User: The target is a glutaredoxin from Carboxydocella, and the binder is a nanobody.

Target sequence: MDKKFKITVYSKENCCLCDKAKAIIDRVKRYWELEVEEVDITMDPQLFELYKEKIPVVAIDGEPIFFGKISELWLKRELARRGE

Starting nanobody: QVQLQESGGGLVQAGGSLRLSCAASGGTSSFAPMAWFRQAPGKAREFAAGINWAFGTTDYEDSVKGRFTISRDNAKNTMYLQMNSLKPEDTAVYYCAAGPPNYLRLSRRPSYYDYWGKGTQVTVSS

Co-folded model of the target and the binder:
């Protein structure tokens, strides 16, 4: 596996779906080289207004791709397509 | 799960207008991206217009830009395609498509959409 992806997780504390998304991303790290950052949307009023009803929001290389309930299958599919 | 029902197709003279509707039902993820594709006789299914329900962003194939307008009615869970200044080249079966739940990206590729309507015929005579 040759391509490194930047994954940004927009989240907050006490967010069950956010925890599930991070777990999925951790499993996927076994198969792709991922640089993962987490951004707490409550620390930025603009991010809070944009994402407060959609968290977690998962961005790949700066582009928001998934939200809410994250599918491991769809995450793997998206990374594979980007590595072509 | 998600079911898509197109309506509004028909026969129209060149220069005329039609409005297509796509009613979506059966899903809990109303923020999936949605699009209209079209397939002319003997040709591949091609992207016409798309909308991201989550952010209201739109994308149009170059040949329809300025003539077609995609929109939605969240209360009715319905996507619309307003087609103005219709040309014979717009003759095709028009398909409503929806992306997977919880996916934000609009794509012009049919393989990115999991749910499809059965299509509605639009015929533009000269």

How does this design sit on the target?

Model: The structures and all effects on binding described here are model predictions, not laboratory measurements. Residues are numbered sequentially along each chain, without an antibody numbering scheme.

The nanobody's CDR3 loop makes most of the contacts. Its N102, Y103 and L104 lie along the target strand that includes I65, F66 and F67, with backbone hydrogen bonds from N102 to F67 and from L104 to I65. Its R105 forms salt bridges with the target's E63 and E78, though it also comes close to the like-charged R82. On a neighboring target helix, W74 meets the binder's P100 and D114, while R81 meets S111 and Y112. From CDR2, F55 rests against the target's K54.

User: What does S111D do in CDR3?

Model: Computed binding stays about the same. The serine hydrogen-bonds through its backbone to the target's R77 and R81, and the aspartate keeps only the bond to R77. The binder's F55 also loses its contact with the target's K54. An acid near arginines looks attractive, but no salt bridge appears. The starting sequence remains the working design.

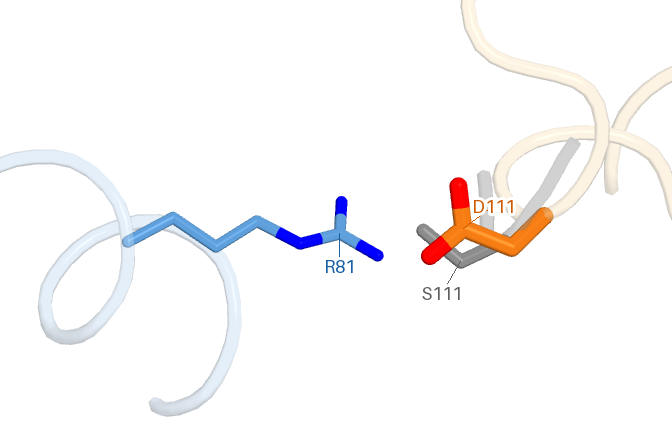
S111D is shown near the target's R81, with the old side chain in gray, the new one in orange and target residues in blue. Only one of the repeated predictions is pictured each time, with dashes for its possible hydrogen bonds; the text follows the consensus of the predictions, so the two can differ.

User: And the combination P33V+S111D?

Model: This candidate ranks higher and becomes the working design. Neither proline nor valine at CDR1 position 33 makes steady contact with the target, and D111 keeps a backbone hydrogen bond to the target's R81 but not to R77. Since S111D alone is neutral, the gain seems to come from P33V, by itself or together with the aspartate. The contacts do not explain it, although removing a proline could let the loop settle differently.

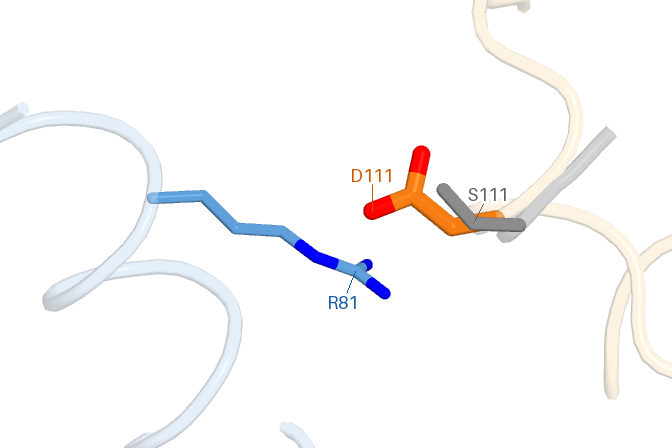
The S111D mutation of this pair is shown with the target's R81.

User: What about D111N?

Model: The calculation has no real preference, so D111 stays. Asparagine makes the same backbone hydrogen bond to the target's R81. Serine, aspartate and asparagine perform alike in these comparisons, which suggests that this position contributes through its main chain and that its charge matters little.

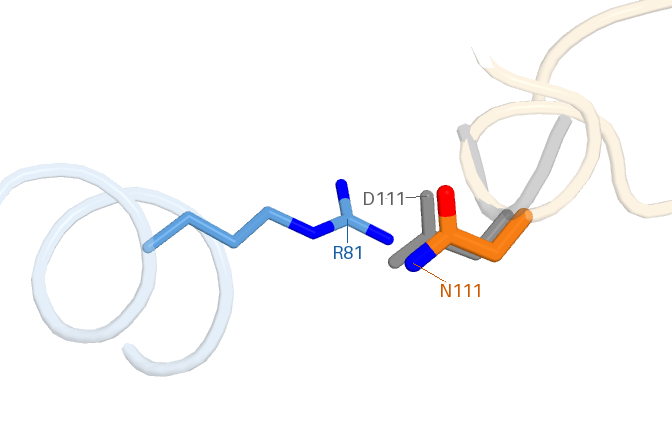
D111N is shown beside the target's R81.

User: How does A32L in CDR1 fare?

Model: It is expected to hurt, and is not kept. Alanine only grazes the target's F67, while leucine sits against it. A hydrophobic side chain on an aromatic ring is usually welcome, so the added contact does not account for the loss. Leucine may simply fit this spot awkwardly.

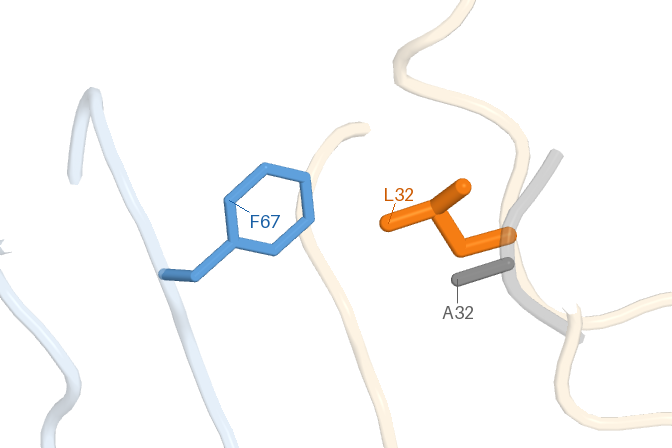
A32L is shown next to the target's F67.

User: What happens with Y112S in CDR3?

Model: Computed binding goes down, so the tyrosine stays. Its ring lies against the target's R81, and serine replaces that contact with a hydrogen bond. The binder's R105 and R109 also end up close to R81, bringing positive charges together. An aromatic face is a good partner for arginine, and a small hydroxyl probably cannot make up for losing it and for the added repulsion.

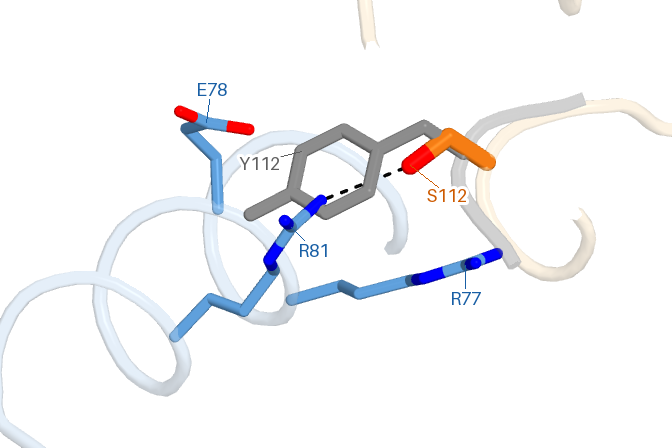
Y112S is shown with the target's R77, E78 and R81.

User: And Y115W, also in CDR3?

Model: That is a predicted gain, and it joins the working design. Tyrosine has no lasting contact with the target, whereas tryptophan just reaches the target's W74. The larger ring may extend the nonpolar surface around W74, but the contact is light, so it could also act by supporting the loop.

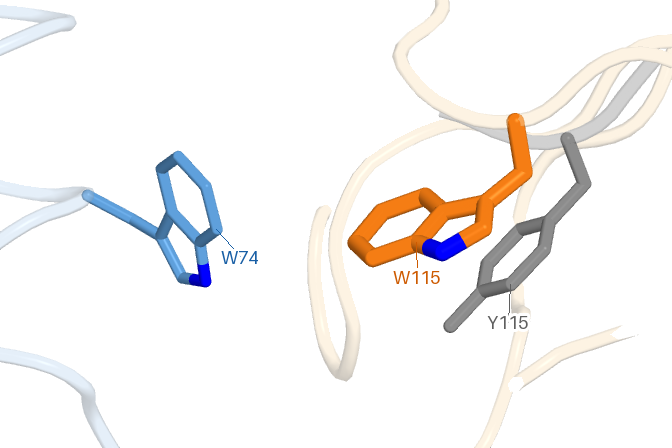
Y115W is shown with the target's W74.

User: What does N102K do?

Model: It is strongly disfavored by the calculation and is dropped. The binder's N102 rests on the target's F67, pairs with it backbone to backbone, and makes a further hydrogen bond to its main chain. With lysine, the model cannot place the binder reliably, so there are no new contacts to interpret. A long, charged side chain plausibly does not fit where the two backbones approach so closely.

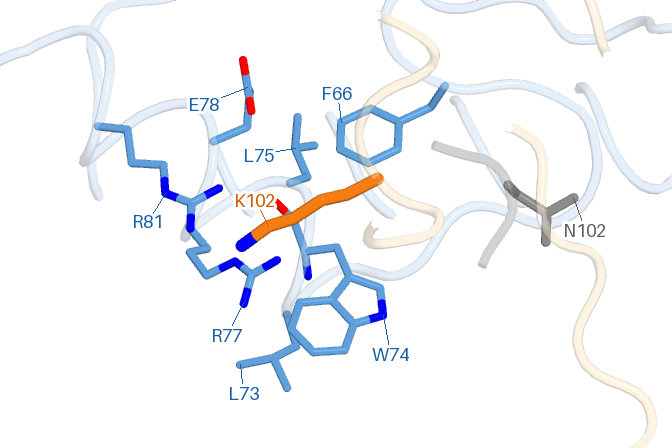
N102K is laid onto the earlier design's pose, with the target's F66, L73, W74, L75, R77, E78 and R81 drawn.

User: How about P100S in CDR3?

Model: This one ranks lower, so P100 remains. Proline sits against the target's W74, and serine keeps a contact there while adding a hydrogen bond. The extra bond evidently does not pay for the change. Proline's ring suits an aromatic face and also stiffens the loop, and either property could be what serine lacks.

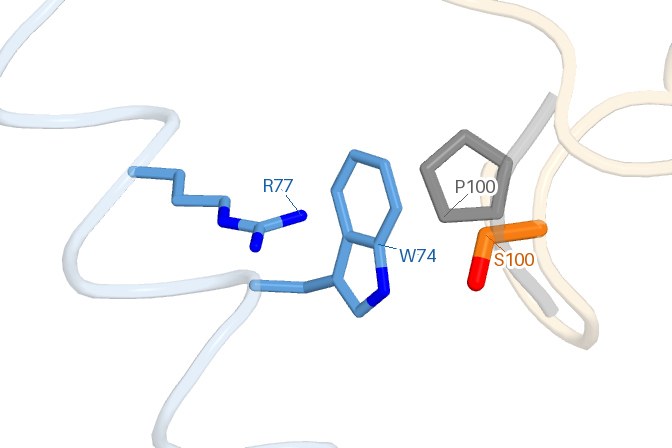
P100S is shown with the target's W74 and R77.

User: What comes of A32N?

Model: Computed binding goes up, and the mutation is carried forward. In the current working design, alanine already lies against the target's F67, and asparagine does too. Meanwhile the binder's N102 loses its side-chain hydrogen bond to the F67 backbone, though the pairing between backbones survives. These contacts do not explain the gain. Set beside the leucine result, it suggests that a compact polar group suits this position better than a greasy one of similar size.

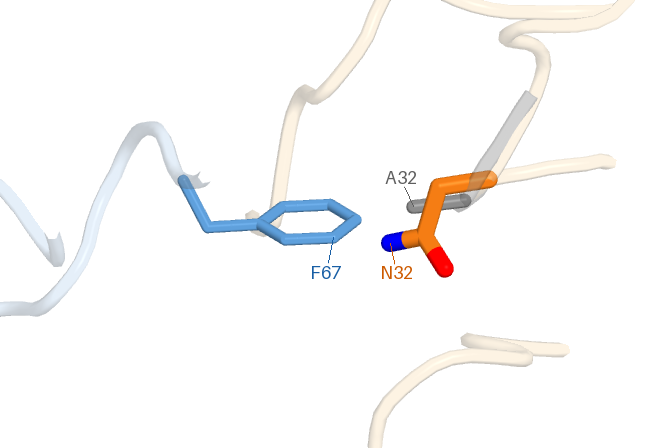
A32N is shown beside the target's F67.

User: What about N102D+Y103W?

Model: The pair gives a large predicted loss and is set aside. In the working design, N102 pairs with the target's F67, while Y103 lies against the target's I65, F66 and E78 and hydrogen-bonds to E78. The candidate has no trustworthy predicted placement. Aspartate brings a charge up to the strand, and tryptophan adds bulk while removing the tyrosine hydroxyl. Either could be responsible, and this candidate cannot separate them.

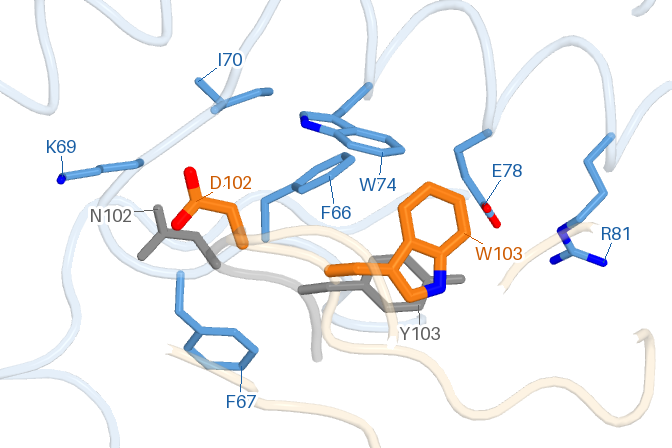
N102D+Y103W is shown with the target's F66, F67, K69, I70, W74, E78 and R81.

User: And A54G in CDR2?

Model: The calculation disfavors it, so alanine stays. The binder's A54 makes a backbone hydrogen bond to the target's K54 and nestles against both K54 and F67. Glycine keeps the hydrogen bond but loses the close fit, and the binder's F55 loses touch with the target's L50. The methyl group seems to fill a small space and may help hold its neighbor in place.

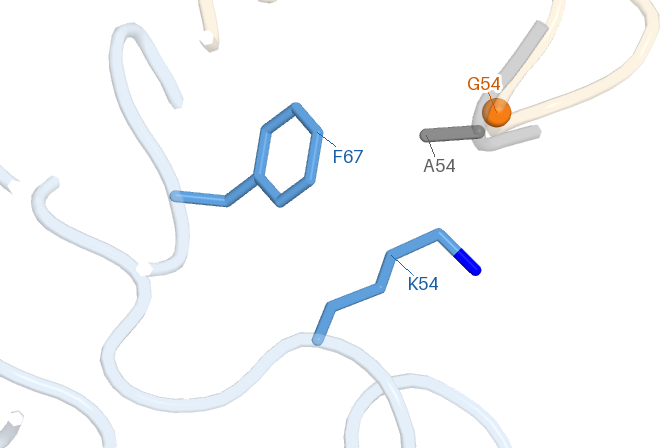
A54G is shown with the target's K54 and F67.

User: What does F55E do next door?

Model: Computed binding falls sharply, and the mutation is not kept. In the working design, F55 covers the target's L50, Y51 and K54, whereas glutamate only brushes K54. A lysine might seem to invite an acid, but no salt bridge forms. This patch appears to offer mainly nonpolar surface, including the lysine's hydrocarbon stem.

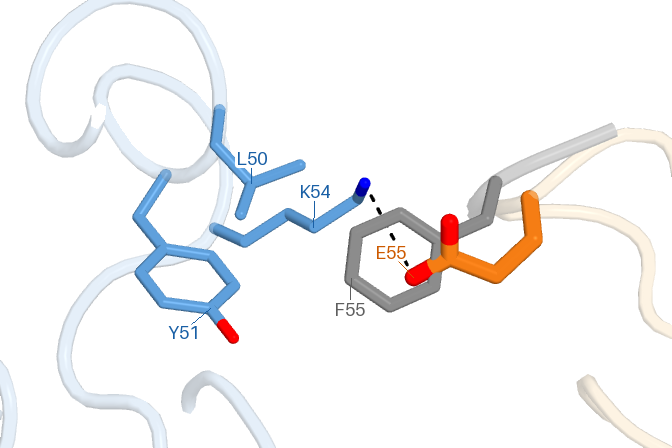
F55E is shown with the target's L50, Y51 and K54.

User: How does N102L fare?

Model: It ranks far lower, so N102 stays. Asparagine supports the backbone pairing and contact with the target's F67, while with leucine the binder's position becomes uncertain. Leucine is uncharged and near asparagine in size, so charge and length cannot be the whole story behind the lysine result. The site probably depends on asparagine's particular shape and polarity, perhaps to hold the loop's conformation.

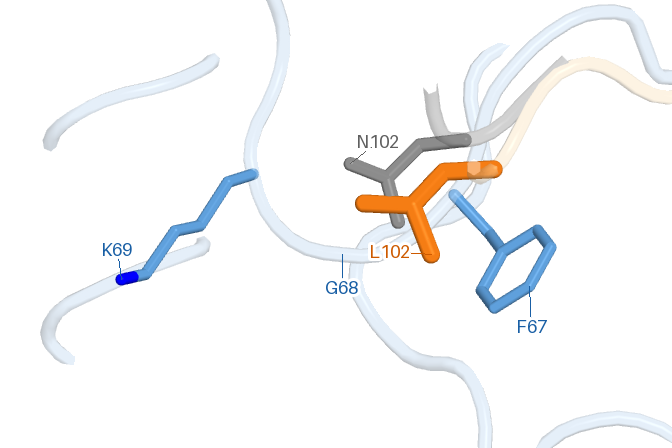
N102L is shown with the target's F67, G68 and K69.

User: What about F55G?

Model: It is a predicted loss, and F55 is retained. Glycine gives up the contacts with the target's L50, Y51 and K54 and makes no steady ones of its own. The drop is smaller than with glutamate, which suggests that losing the ring is costly and that putting an acid in its place costs more.

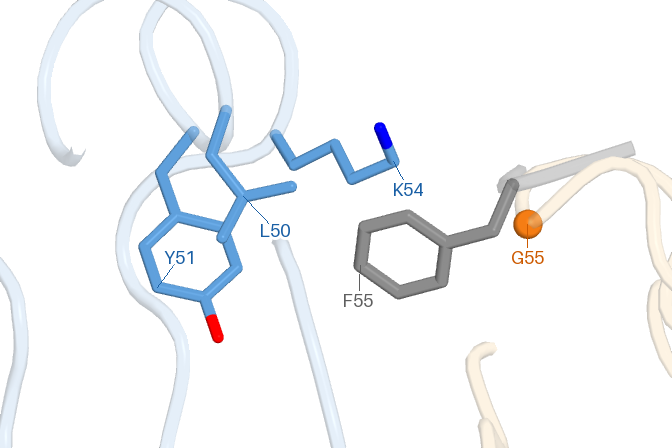
F55G is shown with the target's L50, Y51 and K54.

User: And L104Q in CDR3?

Model: That is expected to hurt badly, and the working design is unchanged. Leucine lies across the target's P64, I65, F66 and F67 and pairs with the I65 backbone. With glutamine, the model finds no dependable way to seat the binder. A polar amide is likely a poor match for this hydrophobic surface, and the backbone pairing may rely on the leucine as an anchor.

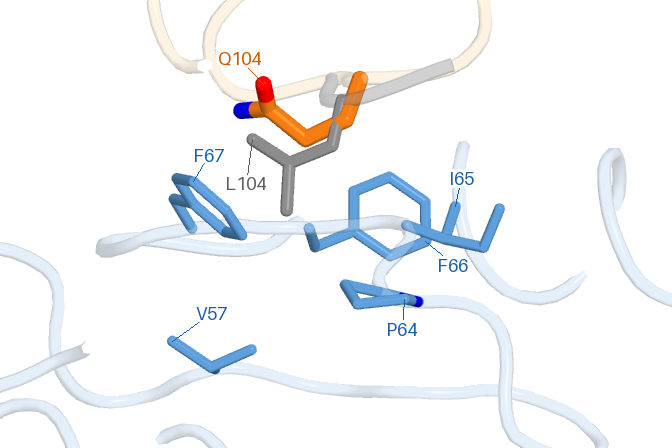
L104Q is shown with the target's V57, P64, I65, F66 and F67.

User: What happens with A54V?

Model: The candidate is heavily disfavored by the calculation, so A54 remains. Valine still touches the target's K54, but loses alanine's backbone hydrogen bond to it and the contact with F67. The binder's F55 leaves the target's K54 and picks up P64, D114 comes off the target's W74, and N102 regains its extra bond to the F67 backbone. The branched side chain seems too large and shifts the interface, while glycine seems too small.

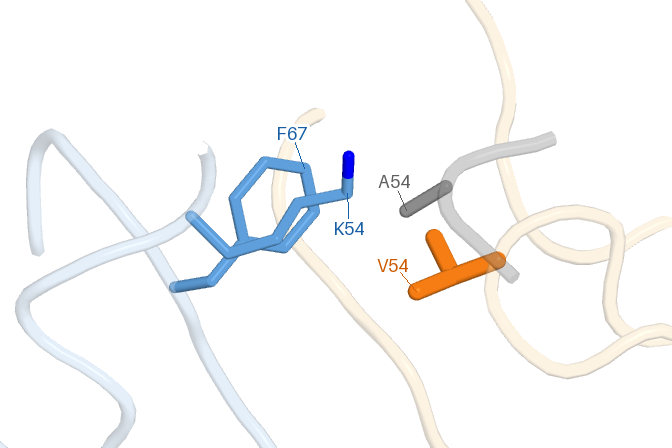
A54V is shown with the target's K54 and F67.

User: Which design is best overall?

Model: It is the working design carrying A32N+P33V+S111D+Y115W, which ranks far higher than the start in predicted binding and has a confidently modelled interface.

Final nanobody: QVQLQESGGGLVQAGGSLRLSCAASGGTSSFNVMAWFRQAPGKAREFAAGINWAFGTTDYEDSVKGRFTISRDNAKNTMYLQMNSLKPEDTAVYYCAAGPPNYLRLSRRPDYYDWWGKGTQVTVSS

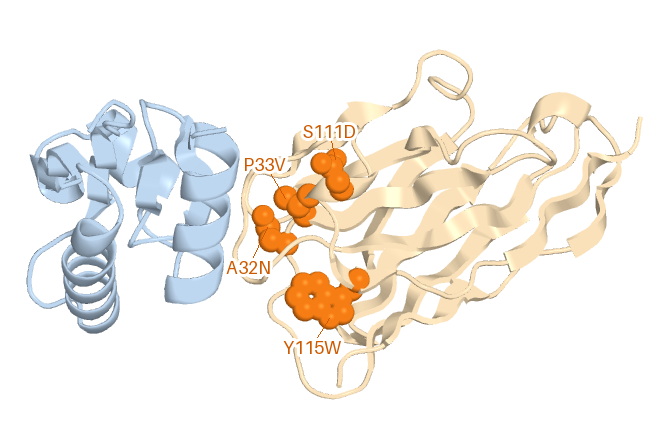
The whole final complex is shown with the target in pale blue, the binder in pale orange and the side chains that differ from the start as orange spheres.

User: What does this target want from a binder?

Model: The predictions favor a CDR3 that pairs with the backbone of the target's I65 and F67, with asparagine at binder position 102 and a hydrophobic leucine at 104. Between them, Y103 covers the strand and hydrogen-bonds to the target's E78, though it is never mutated alone. In CDR2, they favor an alanine-sized residue at 54 and an aromatic ring at 55 over the target's L50, Y51 and K54.

Along the target's helix, rings are preferred: the binder's P100 and W115 against W74, where P101 also sits, and Y112 against R81. The binder's R105 and D114 form salt bridges with the target's E63 and R77, but their value is untested. Position 111 tolerates several small polar residues. In CDR1, N32 is favored, and apparently V33, for reasons the contacts leave open.

The predictions argue against replacing N102, making position 104 polar, putting an acid or glycine at 55, enlarging or shrinking A54, placing leucine at 32, or trading a ring at 100 or 112 for a serine hydrogen bond.